The target is a periplasmic protein from Neisseria elongata.

Target sequence: MSVGCLLPHAAYATPLQDDLIAIRTAMQAELASDRDYGEMNRQAKTFEERLAILCLQQAEAESIVRHLRQIKMHSKEGRTIRDKMAGSFEKISNIMTVGITVKPEDIPAFSTMAENMKTASRETLAVMREYAELAEKHGVANNK

Starting minibinder sequence: RRRRRRRRRRIVELIEAYLDSDDDDESEELAKAIIRAVAEEYGIDPDDLLPFVDYELDVFSLIIRVYAYVVFPPN

Backbone model:
Amino acid sequence: MSVGCLLPHAAYATPLQDDLIAIRTAMQAELASDRDYGEMNRQAKTFEERLAILCLQQAEAESIVRHLRQIKMHSKEGRTIRDKMAGSFEKISNIMTVGITVKPEDIPAFSTMAENMKTASRETLAVMREYAELAEKHGVANNK
Amino acid sequence: RRRRRRRRRRIVELIEAYLDSDDDDESEELAKAIIRAVAEEYGIDPDDLLPFVDYELDVFSLIIRVYAYVVFPPN
């Protein structure tokens, strides 16, 4: 028997491709939430109402971090982008945790949090773009 | 309905420009434009952004979610 008789050599994902698919699958699962943040934000008029939204958003960020860190990585590049993404959402979660505890009259504390959130959000967006570019380069991009 | 798709595409274009900007004044104007576009998409009054710094925390979370849906689309 000859090994040359095997037609389907194809189709094995590389370790990096497996890692990128696992990251995508985790993020798709976490983003499946059906919360109507538009309605929630339109209705929020008090500190307590905004606190409730912030608690939900913090819990979502923590769930993302926990999920990403549980993925078994099989490549250095996959581990690197997974760790960057989990780290960026962890910064988001930490800022939200501080925001949950800040008194409504403490304007300097809110101003500091807003600046920190702006910085952490830009980092998170940049990491997600880095993932999208890596996924496109390696043929695992979501195509329509 | 088709306006929603157009607004989300505009938001993504603004995010991409924001990430590419290396000028502080341009970055600040792009961040403001993104905030306004996301507030409009979610029905938040843009004029309410100034008095409540915590509005920015909520809006940045929505910005991340909009972009995350582009990168990790459902199904």
């Amino acid at each position: 028997m000859s090994v040359g008789c095997l037609l389907p050599h194809a189709a094995y994902a590389t370790p990096l491709q497996d890692d990128l698919i696992a990251i995508r699958t985790a993020m798709q699962a976490e983003l499946a939430s059906d919360r109507d943040y538009g309605e929630m934000n339109r209705q929020a008029k008090t500190f307590e109402e905004r606190l409730a939204i912030l608690c939900l958003q913090q819990a979502e960020a923590e769930s993302i971090v926990r999920h990403l860190r549980q993925i078994k990585m099989h490549s250095k590049e996959g581990r690197t982008i997974r760790d960057k993404m989990a780290g960026s959402f962890e910064k988001i979660s930490n800022i939200m945790t501080v925001g949950i505890t800040v008194k409504p009259e403490d304007i300097p504390a809110f101003s500091t949090m807003a600046e920190n959130m702006k910085t952490a959000s830009r980092e998170t967006l940049a990491v997600m773009r880095e993932y999208a570019e890596l996924a496109e380069k390696h043929g695992v991009a979501n195509n329509k | 309905r088709r306006r929603r798709r157009r607004r989300r595409r505009r938001i993504v274009e603004l995010i991409e420009a924001y990430l590419d900007s290396d000028d502080d004044d341009e970055s600040e104007e792009l961040a403001k434009a993104i905030i306004r576009a996301v507030a409009e998409e979610y029905g938040i009054d843009p004029d309410d952004l100034l008095p409540f710094v915590d509005y920015e925390l909520d809006v940045f979370s929505l910005i991340i979610r909009v972009y995350a849906y582009v990168v990790f689309p459902p199904n």

Every structure and outcome described here is a computed prediction, and none rests on a binding measurement.

The first mutant combines Y18W and V53P in the binder, and it scores above the starting design. In the binder's first helix, Y18 lies against the target's R122 and makes a backbone hydrogen bond to it. Tryptophan keeps both interactions and extends to target K118 and L125, plausibly because its broader ring covers more of the nonpolar stems of lysine and arginine. Proline at loop position 53 meets target F110, as valine did, and may stiffen the loop. Neither substitution can be credited alone, and both carry forward in the new parent, the best design so far.

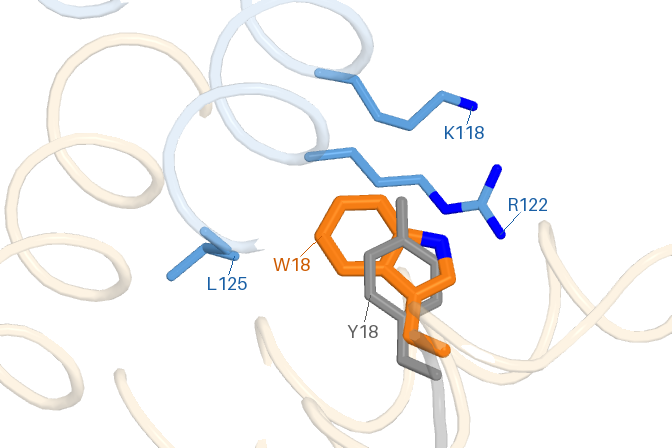
Y18W beside target K118, R122 and L125, with the old side chain in gray, the new one in orange and target residues in blue. Here and below, any dashes link polar atoms that lie close in one sampled model; a bond that most other predictions lack is treated as absent in the text.

Introducing P53R and F60H leaves the score about level with the parent's. Arginine retains the contact with target F110 and also reaches I107. Histidine, in the binder's fourth helix, keeps phenylalanine's contacts with target M117, K118 and S121 and adds a hydrogen bond to that serine. The extra interactions bring no net gain, perhaps because polar groups must shed water to make them. The parent stays.

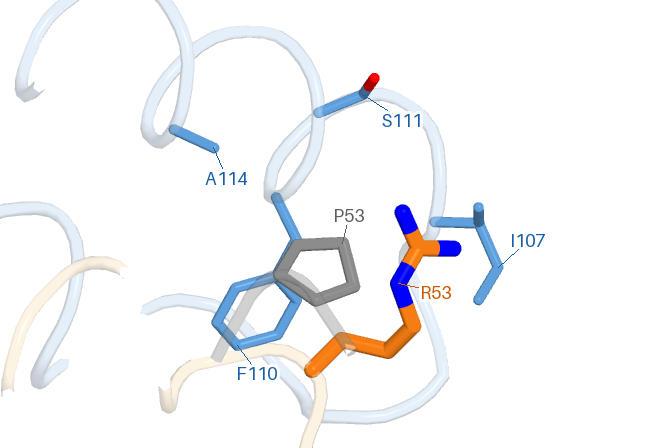
P53R with target I107, F110, S111 and A114.

With L57F and I64Y, both in the fourth helix, predicted binding is weaker. Phenylalanine adds target I95 and A114 to leucine's neighbors, L54, M113 and M117. The binder's I64 sits among target F89, I92, S121 and T124; of these, tyrosine keeps only F89, and it hydrogen bonds to target E60. A long, polar-tipped ring may fit poorly where a compact aliphatic group was enclosed.

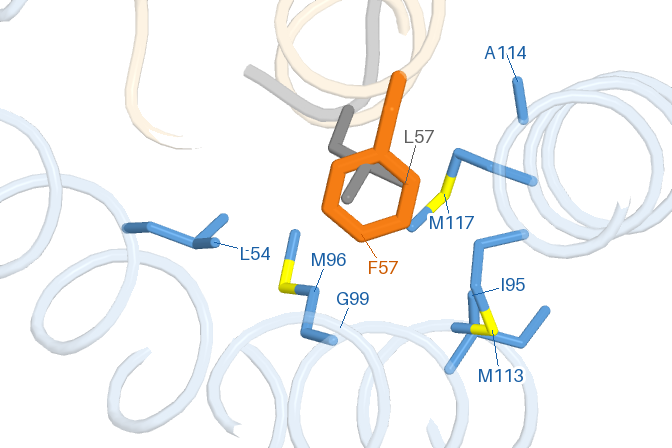
L57F with nearby target residues, including L54, I95, M113 and M117.

The I64V, F72Y mutant scores far below the parent. It cannot be placed reliably on the target, so its contacts are unknown. In the parent, F72 lies in the binder's final loop, surrounded by target R24, M27, L31, M85, M128 and Y131. Burying a hydroxyl in that largely nonpolar pocket could be costly, as could the space left by shortening residue 64.

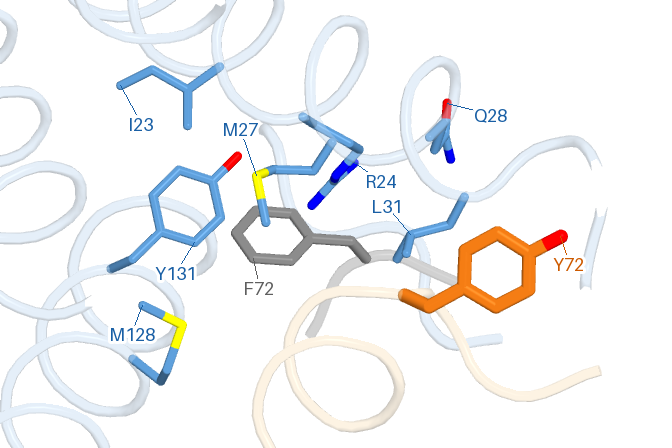
F72Y with target residues including R24, M27, L31, M128 and Y131.

Pairing D58I with I63W in the fourth helix weakens predicted binding. The binder's D58 forms a salt bridge with target R50, which uncharged isoleucine gives up for a contact with target N41. Isoleucine 63 only grazes target L125, and tryptophan merely brushes L125 and S121. The added bulk seems to offer little in return for the lost charge pair.

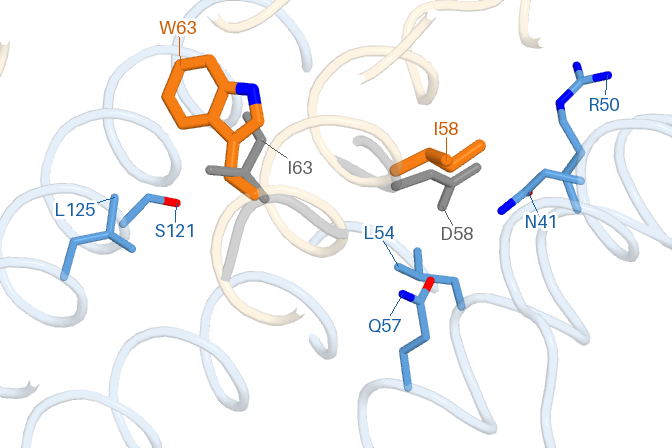
D58I and I63W with target N41, R50, L54, Q57, S121 and L125.

Predicted binding is much weaker for L19K with Y42N, and the model finds no dependable arrangement of the complex. In the parent's first helix, L19 nestles among target R122, L125, A126 and R129, so lysine would bring a positive charge between arginines. Y42, in the binder's second helix, covers target Y37 and G38, a surface that the smaller asparagine would probably cover less well.

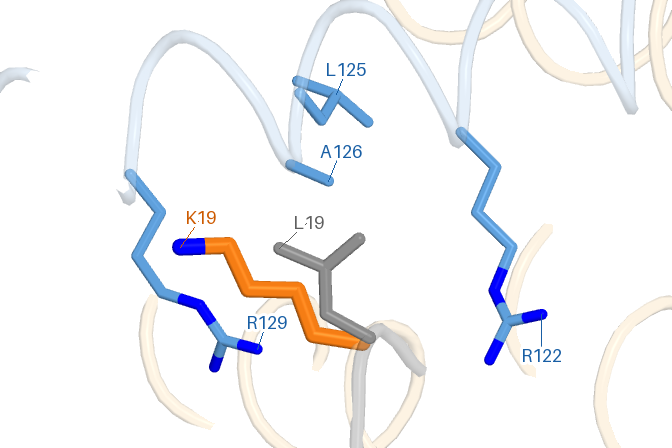
L19K laid onto the parent's pose, near target R122, L125, A126 and R129.

Next come W18Y and L19D, which together score far below the parent. The restored tyrosine touches target R122 but loses K118 and L125. Aspartate forms a salt bridge with target R129 at the expense of leucine's nonpolar contacts, while the binder's E16 loses its own bridge to that arginine. Both charges have now been tried at position 19, each alongside another change, and the results suggest that this site needs hydrophobic surface despite its basic surroundings.

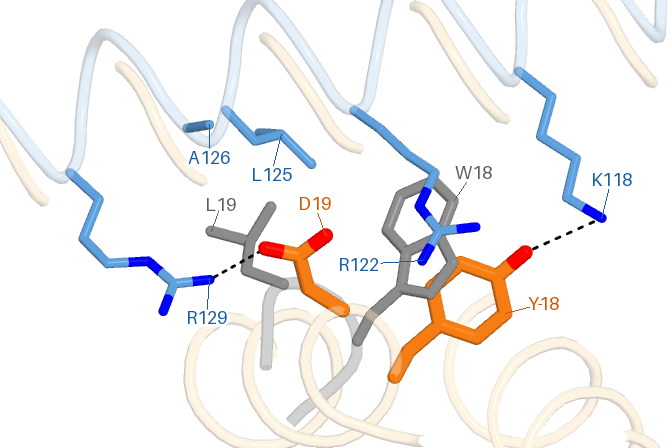
L19D and W18Y with target K118, R122, L125, A126 and R129.

A mutant carrying E28F and F72E also falls far below the parent, and its position on the target is uncertain. In the parent's second helix, E28 pairs with target K118 but lies near the like-charged target E115, so phenylalanine would remove both an attraction and a repulsion. Glutamate at 72 would put a charge in the pocket that held the aromatic ring, a likely penalty.

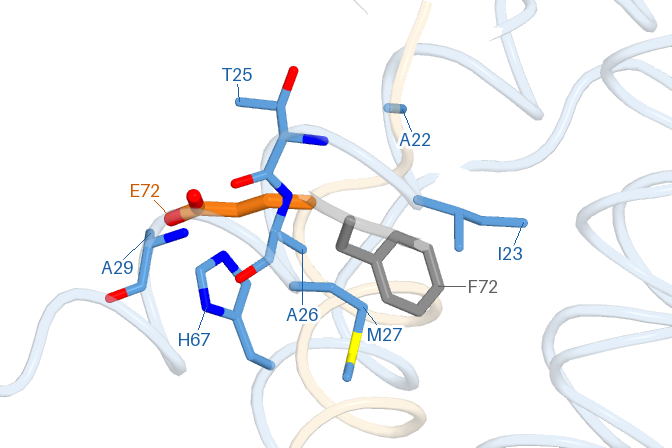
F72E laid onto the parent's pose, with target residues including I23, A26 and M27.

Y55F and F60L leave predicted binding essentially unchanged. Without its hydroxyl, residue 55 in the fourth helix makes only glancing contact with target R50. Leucine at 60 keeps target M117 and K118 but no longer meets S121. Together with the histidine mutant, this suggests that position 60 tolerates some variety. The parent is retained.

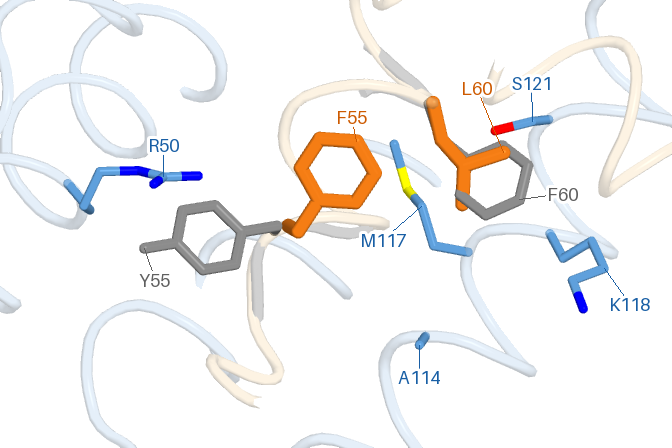
F60L and Y55F with target R50, A114, M117, K118 and S121.

When A31E is combined with L57I, predicted binding is stronger. Alanine in the binder's second helix hardly reaches target K118, whereas glutamate lies along the lysine and forms a salt bridge with it, displacing the binder's E28 from that role. Isoleucine at 57 keeps target M117 but loses L54 and M113. The new charge pair may be better placed than the old, although the contacts alone do not settle the cause. This mutant becomes the parent, carrying both substitutions along with W18 and P53.

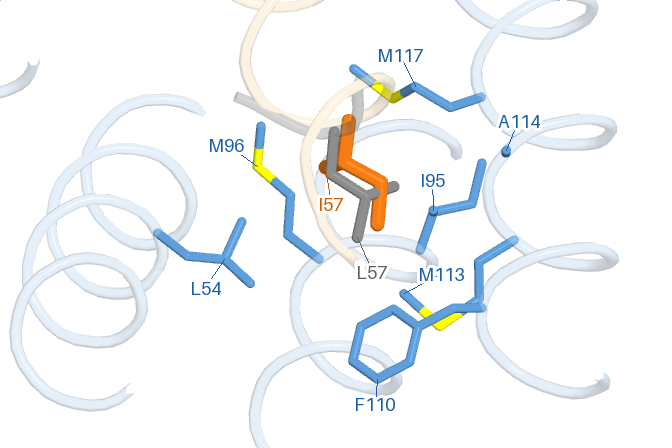
L57I with target residues including L54, M113 and M117.

The E16S, I64A mutant scores far below this new parent. Serine in the first helix hydrogen bonds to target R129, which glutamate had rested against. Alanine loses isoleucine's contacts with target F89, I92, S121 and T124 and only skims L125 and M128. A lone methyl group probably leaves this hollow underfilled.

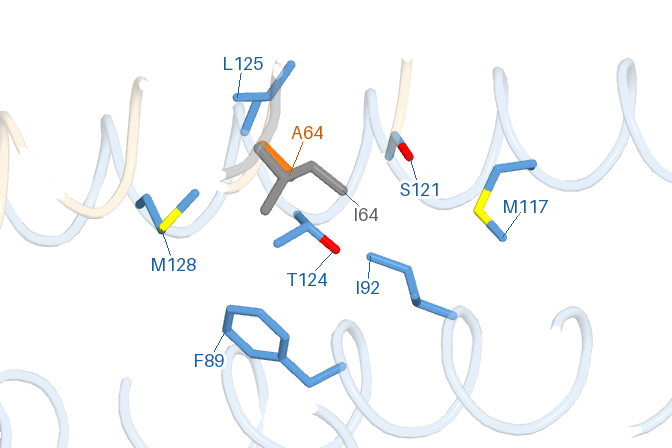
I64A with target residues including F89, I92, S121 and T124.

D58L together with F72E makes predicted binding much weaker. Leucine touches target N41 but forfeits aspartate's salt bridge with R50 and hydrogen bond with Q57. Of the target pocket around residue 72, glutamate retains only Y131, and the binder shifts on the target. Losing a charge pair at one site while placing a charge in nonpolar surroundings at another could be costly on both counts.

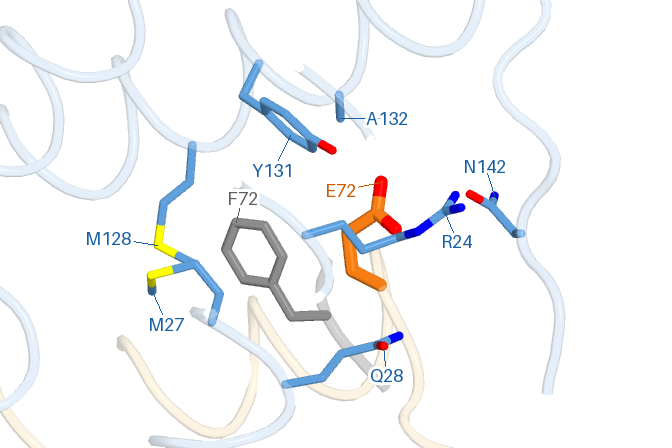
F72E with target residues including R24, M27, M128 and Y131.

With E31P and Y67F, the score drops below the parent's. Proline still touches target K118 but cannot form the salt bridge, and it may distort the binder's second helix. In the fourth helix, phenylalanine preserves tyrosine's contacts with target L125, M128 and R129. Position 31 is thus the likelier source of the loss, though it is not tested alone.

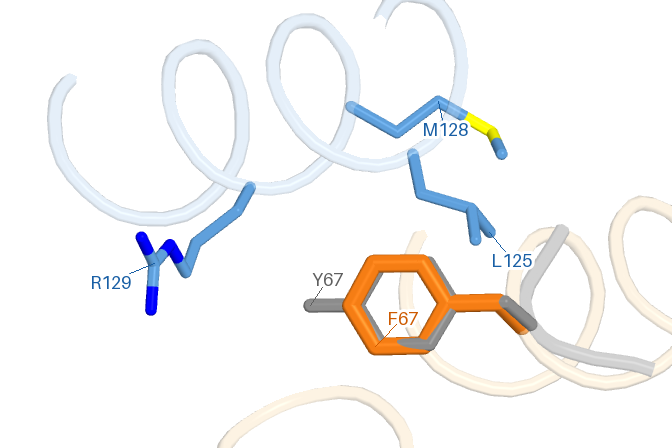
Y67F with target L125, M128 and R129.

Predicted binding is weaker for the P53W, D58S mutant. Tryptophan keeps target F110 and exchanges F47 for I107, while serine hydrogen bonds to target Q57 but loses the bridge to R50. Isoleucine, leucine and serine at 58 all appear in lower-scoring mutants, consistent with a need for negative charge there.

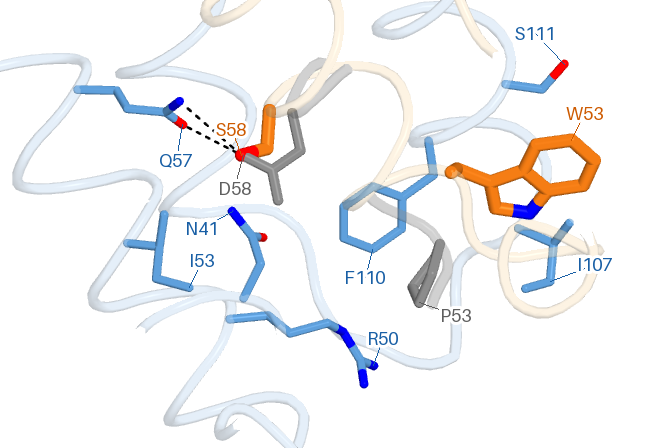
D58S and P53W with target residues including R50, Q57, I107 and F110.

Combining I64N and F72V gives a score far below the parent's. Asparagine hydrogen bonds to target S121 and touches T124, but abandons F89 and I92. Valine reaches only R24 and M27 of the target pocket, and the binder moves from its previous position. Being nonpolar is apparently not enough at 72, where size and shape also seem to matter.

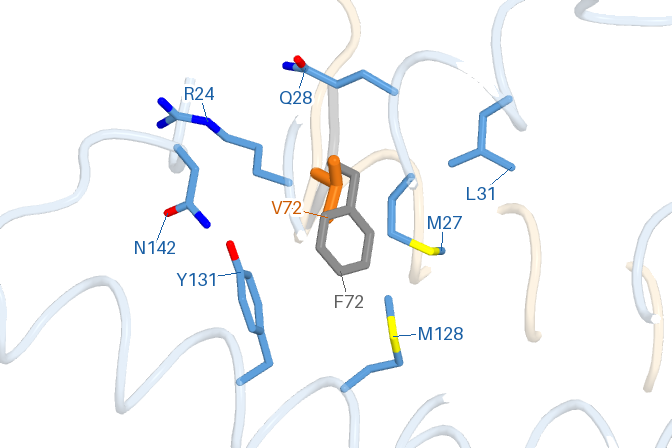
F72V with target residues including R24, M27, L31, M128 and Y131.

Y42W with P53L scores below the parent. Although larger, tryptophan loses tyrosine's contacts with target Y37 and G38 and its backbone hydrogen bond to R42, which it now just grazes. Leucine meets target F47 and F110, as proline does. The loss may reflect a poorer ring fit at 42, a looser loop at 53, or both.

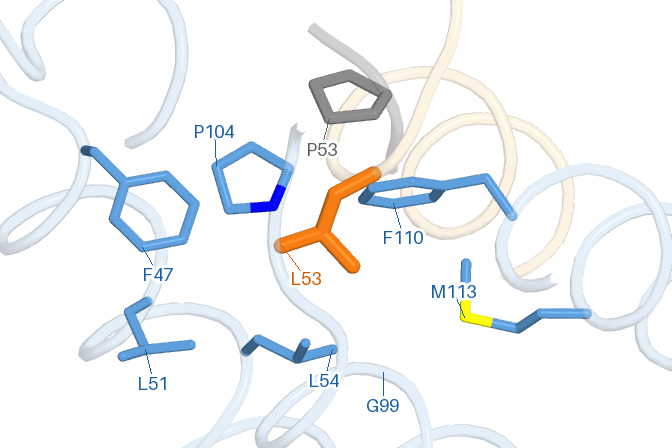
P53L with target residues including F47 and F110.

For S21T with I64A, predicted binding is much weaker. Threonine, in the loop after the binder's first helix, keeps serine's backbone hydrogen bond to target R122. Alanine again vacates most of isoleucine's site, making only faint contact with target I92, L125 and M128. A large drop with a different, conservative partner substitution strengthens the inference that I64 is important.

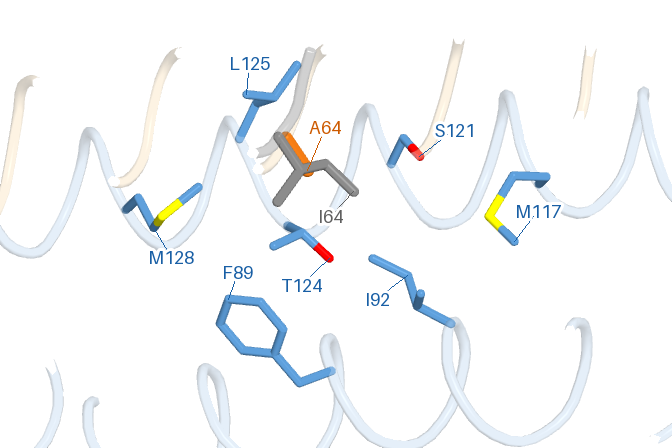
I64A with target residues including F89, I92, L125 and M128.

The best design overall carries Y18W, A31E, V53P and L57I. It scores far above the starting design, and its interface is predicted with confidence.

Final sequence: RRRRRRRRRRIVELIEAWLDSDDDDESEELEKAIIRAVAEEYGIDPDDLLPFPDYEIDVFSLIIRVYAYVVFPPN

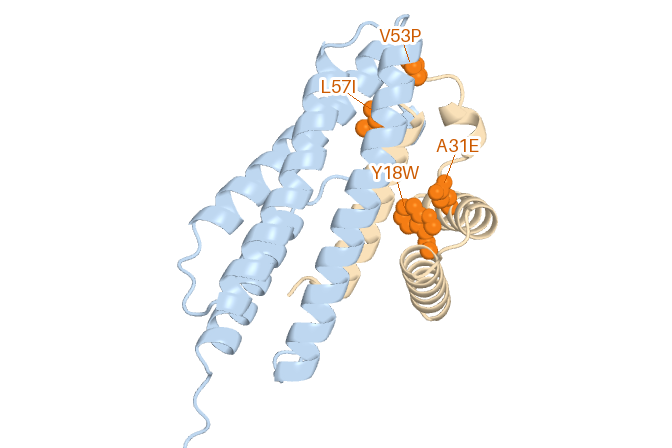
The final complex, with the target in pale blue, the binder in pale orange and the side chains that differ from the start as orange spheres.

The predictions favor a binder with closely fitted hydrophobic side chains, although paired substitutions leave each individual contribution an inference. The clearest preferences are isoleucine at 64 against target F89 and I92, phenylalanine at 72 in the pocket lined by target M27, L31, M128 and Y131, and leucine at 19 against target L125 and A126. Tryptophan at 18, tyrosine at 42 and proline at 53 appear to suit the surrounding surfaces, while position 60 is more permissive. Acidic residues are favored at 31 and 58, facing target K118 and R50. The changes to avoid are charge at 19 or 72, smaller or more polar side chains at 64 or 72, loss of those acidic partners, and bulk or hydrogen bonds gained at the expense of a snug nonpolar fit.